Client: How does a binder grip a surface where greasy side chains sit among charged and polar ones? My target is cytoplasmic dynein light chain 1.

Target: MAVIKAVDMSEKMQQEAIHAAVQAMEKFTIEKDIAAFIKREFDKKFSPTWHCIVGRNFGSFVTHESRHFIYFYLGTVAFLLFKSG

Starting nanobody: EVQLLESGGGEVQPGGSLRLSCAASGFTVSDYIMSWYRQAPGKQREWVSHILTNGITVYAESVKGRFTISRDNAKNTLYLQMSSLRAEDTAVYYCARGRFEGLRLSTVWGQGTLVTVKP

Computed backbone of the complex, before any changes:
Amino acid sequence: MAVIKAVDMSEKMQQEAIHAAVQAMEKFTIEKDIAAFIKREFDKKFSPTWHCIVGRNFGSFVTHESRHFIYFYLGTVAFLLFKSG
Amino acid sequence: EVQLLESGGGEVQPGGSLRLSCAASGFTVSDYIMSWYRQAPGKQREWVSHILTNGITVYAESVKGRFTISRDNAKNTLYLQMSSLRAEDTAVYYCARGRFEGLRLSTVWGQGTLVTVKP
């Protein structure tokens, strides 16, 4: 199940975020490796500096650049991805 | 019992169109992330498109605007409508079912259908 919980991001970037997360979960099974993959993909495609947090049970509160934030689930796994820096 | 059967591949001229179908059995397509992938000769399999359980569609940049993924829940079938085809679209196209199992994505693959875009 995939659910976008909060978003301030272009449709193009949203699509890339979802795909990057699916791709990471195909390759890795550890949260930090999944997060690192997604962060690196976004730094490459959309310029630094991106931050990514992956897990199942976390709270978060971040300051992000306008139009550069997404928080979504794939299955039971939450993904927080944003640009700040 | 889970099966994915792709069809609709063939030869087409550049600029042409094809519709690929993936008939699914043993599961309901709307309950899973469904995807198209492709593999050109001598290359690694690459992602083309996903359709998520909630109906959100995502596309690789190379096909966005030219390809459309959809599903027909009554027929339990996934589609890929391809238009404005180019030589670089030549590949075997695979239907895939993805299930999120915790941190793992578990994938079931179809056999593939060949699309050839003649120069």

Consultant: It has to cover the nonpolar patches without leaving buried polar groups unpaired. All structures and outcomes here are computed rather than measured. Numbering runs sequentially along each chain, not by an antibody scheme.

Client: Binder Asn54, in CDR2, hydrogen-bonds to the backbone of target Ala2. If N54V were the only difference, would binding remain the same?

Consultant: No, predicted binding falls sharply. No reliable pose emerges, plausibly because valine's side chain cannot make that bond.

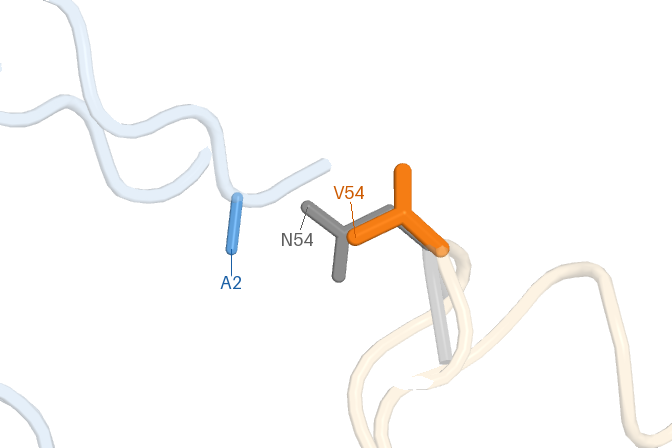
N54V beside target Ala2, with the old side chain gray, the new orange and target residues blue. These views use one predicted model apiece and draw its polar contacts as dashes; some don't hold up in repeat predictions, and the text doesn't count them.

Client: Binder Leu52 rests against target Ala2 and Ile18. Does the L52Y variant bind more tightly?

Consultant: No, far less tightly in the prediction. Its placement is uncertain; tyrosine may be too bulky here.

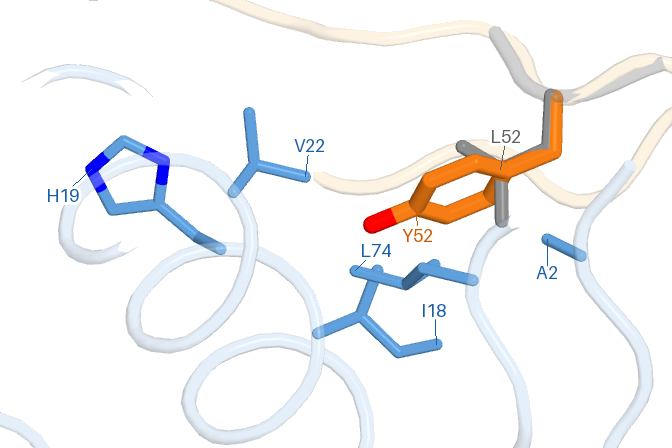
L52Y near target Ala2, Ile18 and Leu74.

Client: Suppose Y59V+L103I were present. Tyr59 grazes target Gln15, while CDR3's Leu103 contacts target Thr29, Glu31, Ile34 and Val77. Would the binder be poorer?

Consultant: No, it is predicted to be about as good, so the start remains the incumbent, our best so far. Valine still grazes Gln15, and isoleucine keeps leucine's partners while adding target Ile30, suggesting a near-equivalent fit.

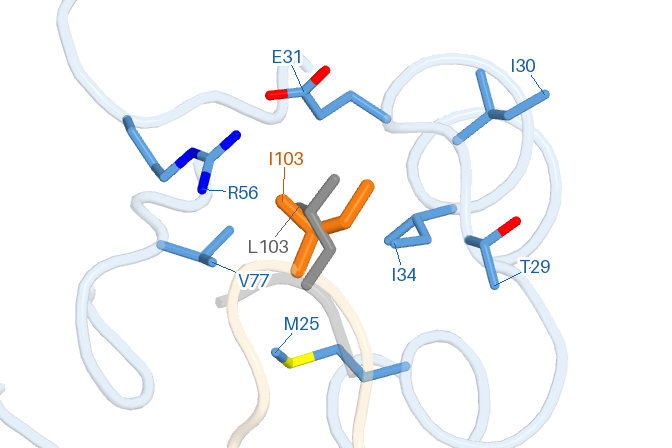
L103I near target Thr29, Ile30 and Val77.

Client: What is the expected outcome of L52I+V58A? Both original residues touch target Ile18, and Val58 also meets target Gln15.

Consultant: Probably greatly diminished binding, with no dependable pose. Moving one branch and shortening another side chain may loosen CDR2's fit, though neither change is isolated.

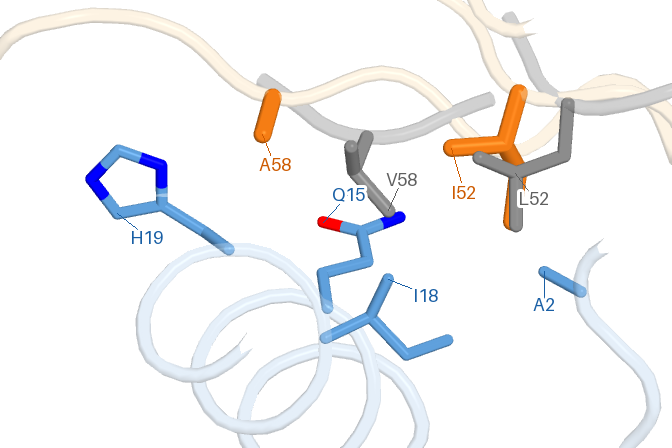
L52I+V58A near target Ala2, Gln15 and Ile18.

Client: Binder Ile56 only brushes target Ile4 and Ile18. Does I56L retain less affinity?

Consultant: No, it holds more predicted affinity and becomes the incumbent. Leu56 brushes only Ile18, and binder Leu52 stops packing there, so the contacts don't explain the gain.

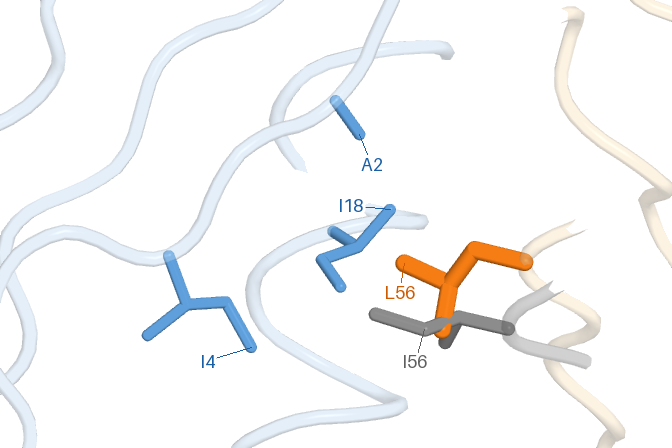
I56L near target Ala2, Ile4 and Ile18.

Client: Would ordering N54F, replacing the asparagine bonded to target Ala2, give me a better binder?

Consultant: No, a much worse one is predicted, without a settled pose. Like valine, phenylalanine lacks the amide that probably secures this loop.

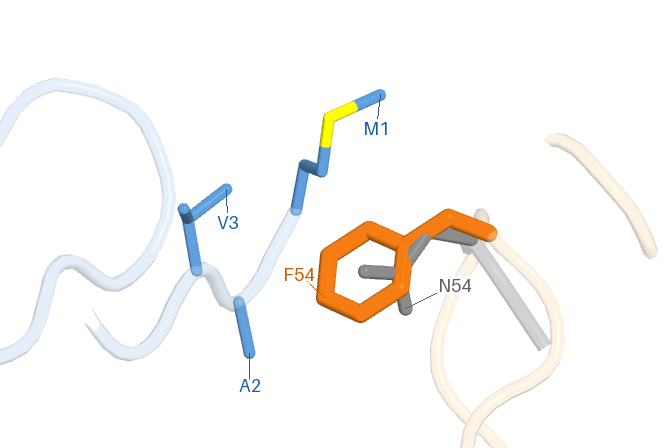
N54F near target Met1, Ala2 and Val3.

Client: This round is L52V+T57Y+L103I+L105Y. On the target, Leu52 meets Ala2, Thr57 skims Gln15, Leu103 covers the Thr29 patch, and Leu105 contacts Met25 and Glu26, bonding backbone to backbone with Met25. Would binding stay the same?

Consultant: No, modelled binding drops steeply. Ile103 keeps the patch and Tyr57's backbone bonds to Gln15, but Val52 hardly reaches the target. Tyr105 adds target Val22 yet loses the Met25 bond, and binder Tyr59 loses a backbone bond to Gln15. The losses may outweigh the gains, with no single change to blame.

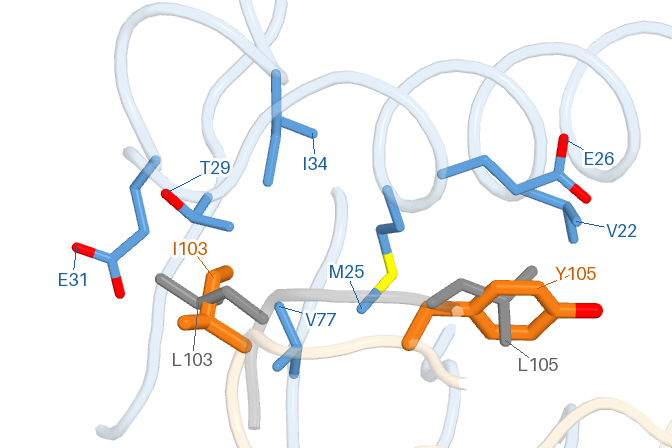
L103I+L105Y near target Val22, Met25 and Thr29.

Client: L103N puts an amide where leucine touches target Thr29, Glu31, Ile34 and Val77. Does it bind more tightly?

Consultant: Yes, more tightly by prediction, and it is carried forward. Asn103 stays against Thr29 and hydrogen-bonds to its backbone and to target Arg56. Pairing those polar groups apparently repays the lost nonpolar contact.

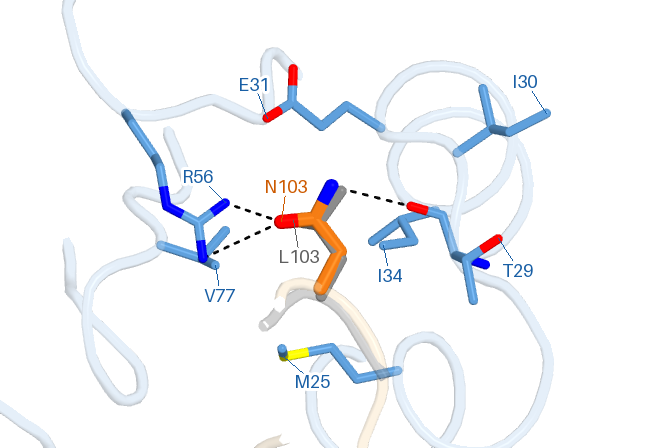
L103N near target Thr29 and Arg56.

Client: Suppose H50F+T53S+G102Y+R104K were present. His50 hydrogen-bonds to target His19 and touches Val22, and Arg104 leans on target Thr29. Thr53 skims the target's first two residues, and Gly102 its Met25, Arg56 and Val77. Would the binder be poorer?

Consultant: Yes, much poorer, as computed. Ser53 and Lys104 keep similar contacts, and Tyr102 lies against target Arg56. Phe50 meets target Ile18, His19 and Val22, but His19 loses hydrogen bonds from binder positions 50 and 47. Leaving that histidine unpaired is one possible cause.

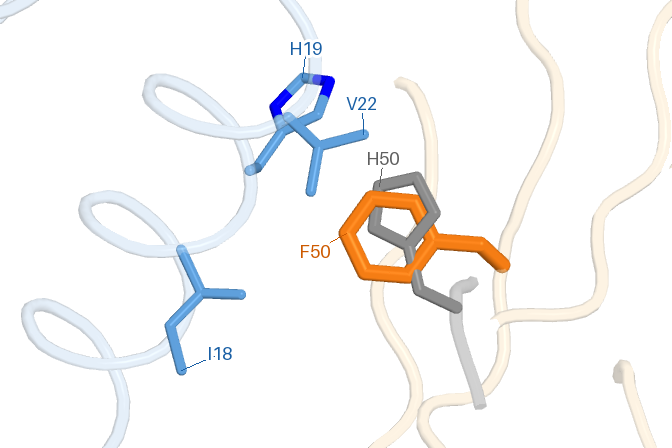
H50F near target Ile18, His19 and Val22.

Client: What should I expect from L52I+T53R+Y59F+F100T? Leu52 and Thr53 sit by target Ala2, Tyr59's backbone bonds to target Gln15, and Phe100 covers target Met25, Leu74 and Gly75.

Consultant: Greatly diminished binding is expected. Ile52 shifts to Leu74, Arg53 grazes Gly75, Phe59 keeps the bond and Thr100 disengages. The unchanged binder residues Asn54 and Asn103 lose their hydrogen bonds, suggesting that both loops are disturbed.

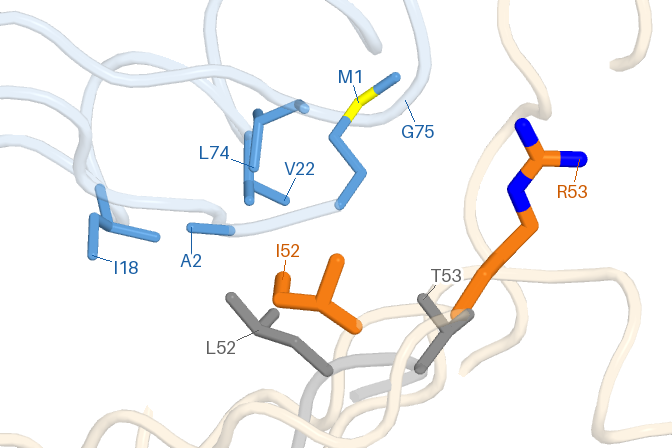
L52I+T53R near target Ala2, Leu74 and Gly75.

Client: Does T53V+F100I+N103L+T107S retain less affinity? On the target, Thr53 skims Met1 and Ala2, Phe100 covers the Met25 patch, Asn103 bonds to Thr29 and Arg56, and Thr107 bonds to Glu26.

Consultant: Yes, far less predicted affinity. None of the new residues holds a lasting contact, and binder Leu105 lets go of Met25. Removing several hydrogen bonds together may unseat CDR3.

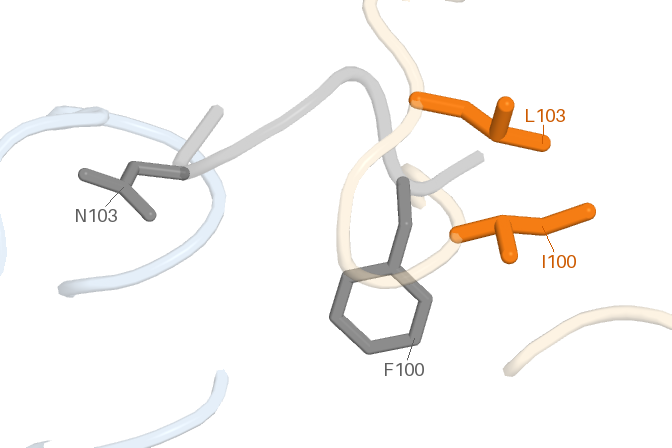
F100I+N103L, with no target residue near enough to draw.

Client: Would ordering L56I+F100I+N103G+R104N give me a better binder? Leu56 brushes target Ile18, Phe100 lies on target Met25, and Asn103 and Arg104 both meet target Thr29.

Consultant: No, the prediction is far worse, with no trustworthy pose to interpret. Giving up Leu56 and Asn103, each favorable alone, probably contributes.

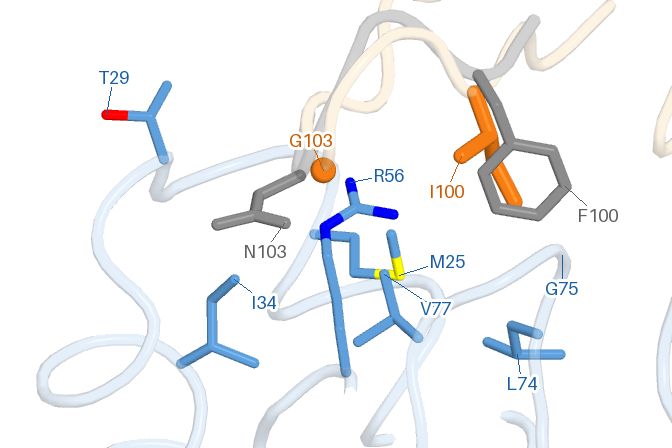
F100I+N103G near target Met25, Thr29 and Arg56.

Client: With Y32H+T53P+R104K+L105I, would binding remain the same? Tyr32, in CDR1, has no stable contact. Thr53 skims target Met1 and Ala2, Arg104 meets target Thr29, and Leu105 meets target Met25 and Glu26.

Consultant: No, predicted binding increases, making this the incumbent. Pro53 settles against Met1, and Ile105 adds target Val22 while keeping the Met25 backbone bond. His32 stays uninvolved, Lys104 keeps Thr29, and binder Trp47 loses its bond to target His19. Extra nonpolar contact or a stiffer CDR2 may help, but the credit cannot be divided.

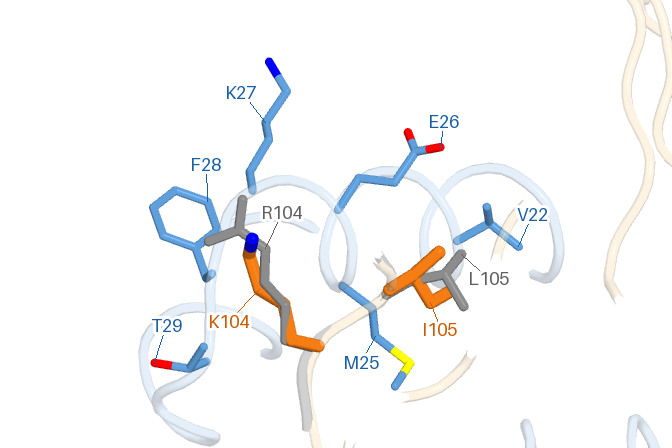
R104K+L105I near target Val22, Met25 and Thr29.

Client: Suppose H50I+V58H+F100R+N103F were present. On the target, His50 bonds to His19, Val58 touches Gln15 and Ile18, Phe100 covers Met1 and the Met25 patch, and Asn103 bonds to Thr29 and Arg56. Would the binder be poorer?

Consultant: Yes, far poorer as modelled, and its position is unresolved. Replacing two hydrogen-bonding side chains with hydrocarbons while making two nonpolar ones polar probably mismatches the surface.

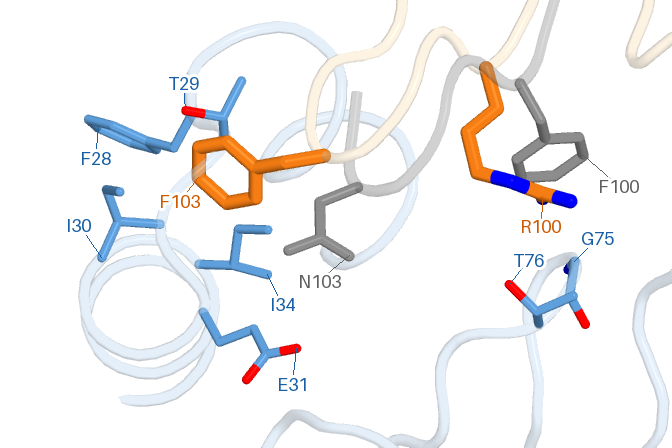
F100R+N103F near target Thr29, Glu31 and Gly75.

Client: What is the expected outcome of F100I+E101R? Phe100 contacts target Met1, Met25, Leu74 and Gly75, whereas Glu101 has no consistent partner.

Consultant: Probably improved binding, and the pair is kept. Ile100 only grazes Met25, Leu74 and Gly75, and Arg101 finds no steady partner, so contacts leave the predicted gain unexplained. The ring is evidently dispensable here, although F100I also appears in two losing combinations.

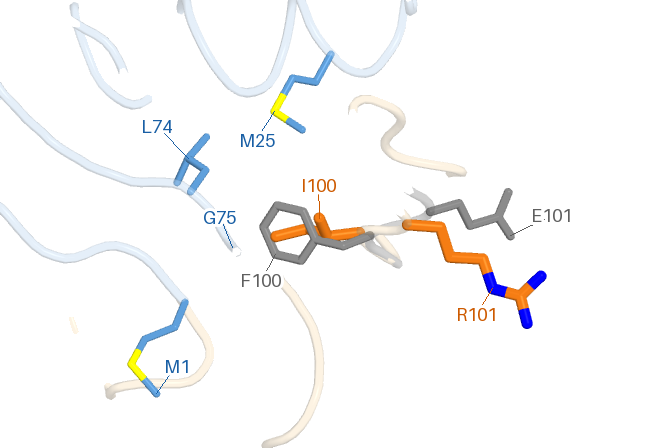
F100I+E101R near target Met25, Leu74 and Gly75.

Client: Does N54P+N103Q+I105W+T107L retain less affinity? The current residues bond to the target at Ala2, at Thr29 and Arg56, at Met25 and at Glu26, respectively.

Consultant: Yes, much less is predicted, and no convincing pose appears. Proline and leucine cannot make side-chain hydrogen bonds, and glutamine and tryptophan may be too large, but their effects are inseparable.

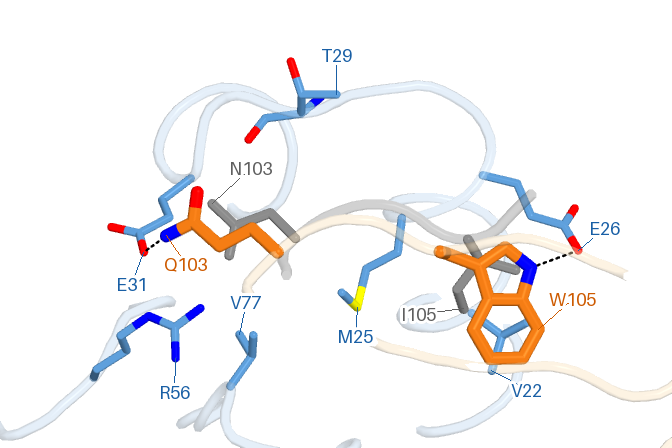
N103Q+I105W near target Met25, Thr29 and Arg56.

Client: Which design comes out best?

Consultant: The one carrying Y32H+T53P+I56L+F100I+E101R+L103N+R104K+L105I. It has a confidently modelled interface and is predicted to bind far better than the start.

Final sequence: EVQLLESGGGEVQPGGSLRLSCAASGFTVSDHIMSWYRQAPGKQREWVSHILPNGLTVYAESVKGRFTISRDNAKNTLYLQMSSLRAEDTAVYYCARGRIRGNKISTVWGQGTLVTVKP

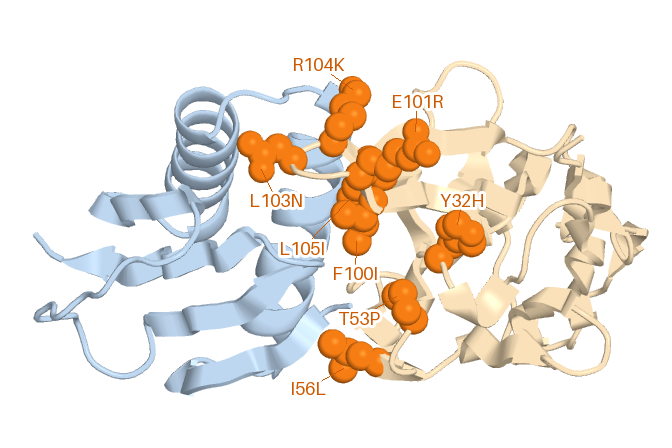
The final complex, with the target pale blue, the binder pale orange and changed side chains as orange spheres.

Client: So what does this target want from a binder?

Consultant: The predictions favor well-placed hydrogen bonds: binder His50 to target His19, Asn54 to the target's Ala2 backbone, Asn103 to its Thr29 backbone and Arg56, and Thr107 to its Glu26. The two asparagines have the clearest support, from single changes.

Around these, they favor medium-sized aliphatic side chains: Leu52 on target Ala2, Val58 and Leu56 by target Ile18, and Ile105 across target Val22, Met25 and Glu26. In the framework, Trp47 rests on target His19 and Lys64 forms a salt bridge with target Glu11.

They disfavor hydrophobic replacements for Asn54 and tyrosine at binder position 52. Aromatic rings at 50 or 105 also look risky, though that evidence comes only from combined changes.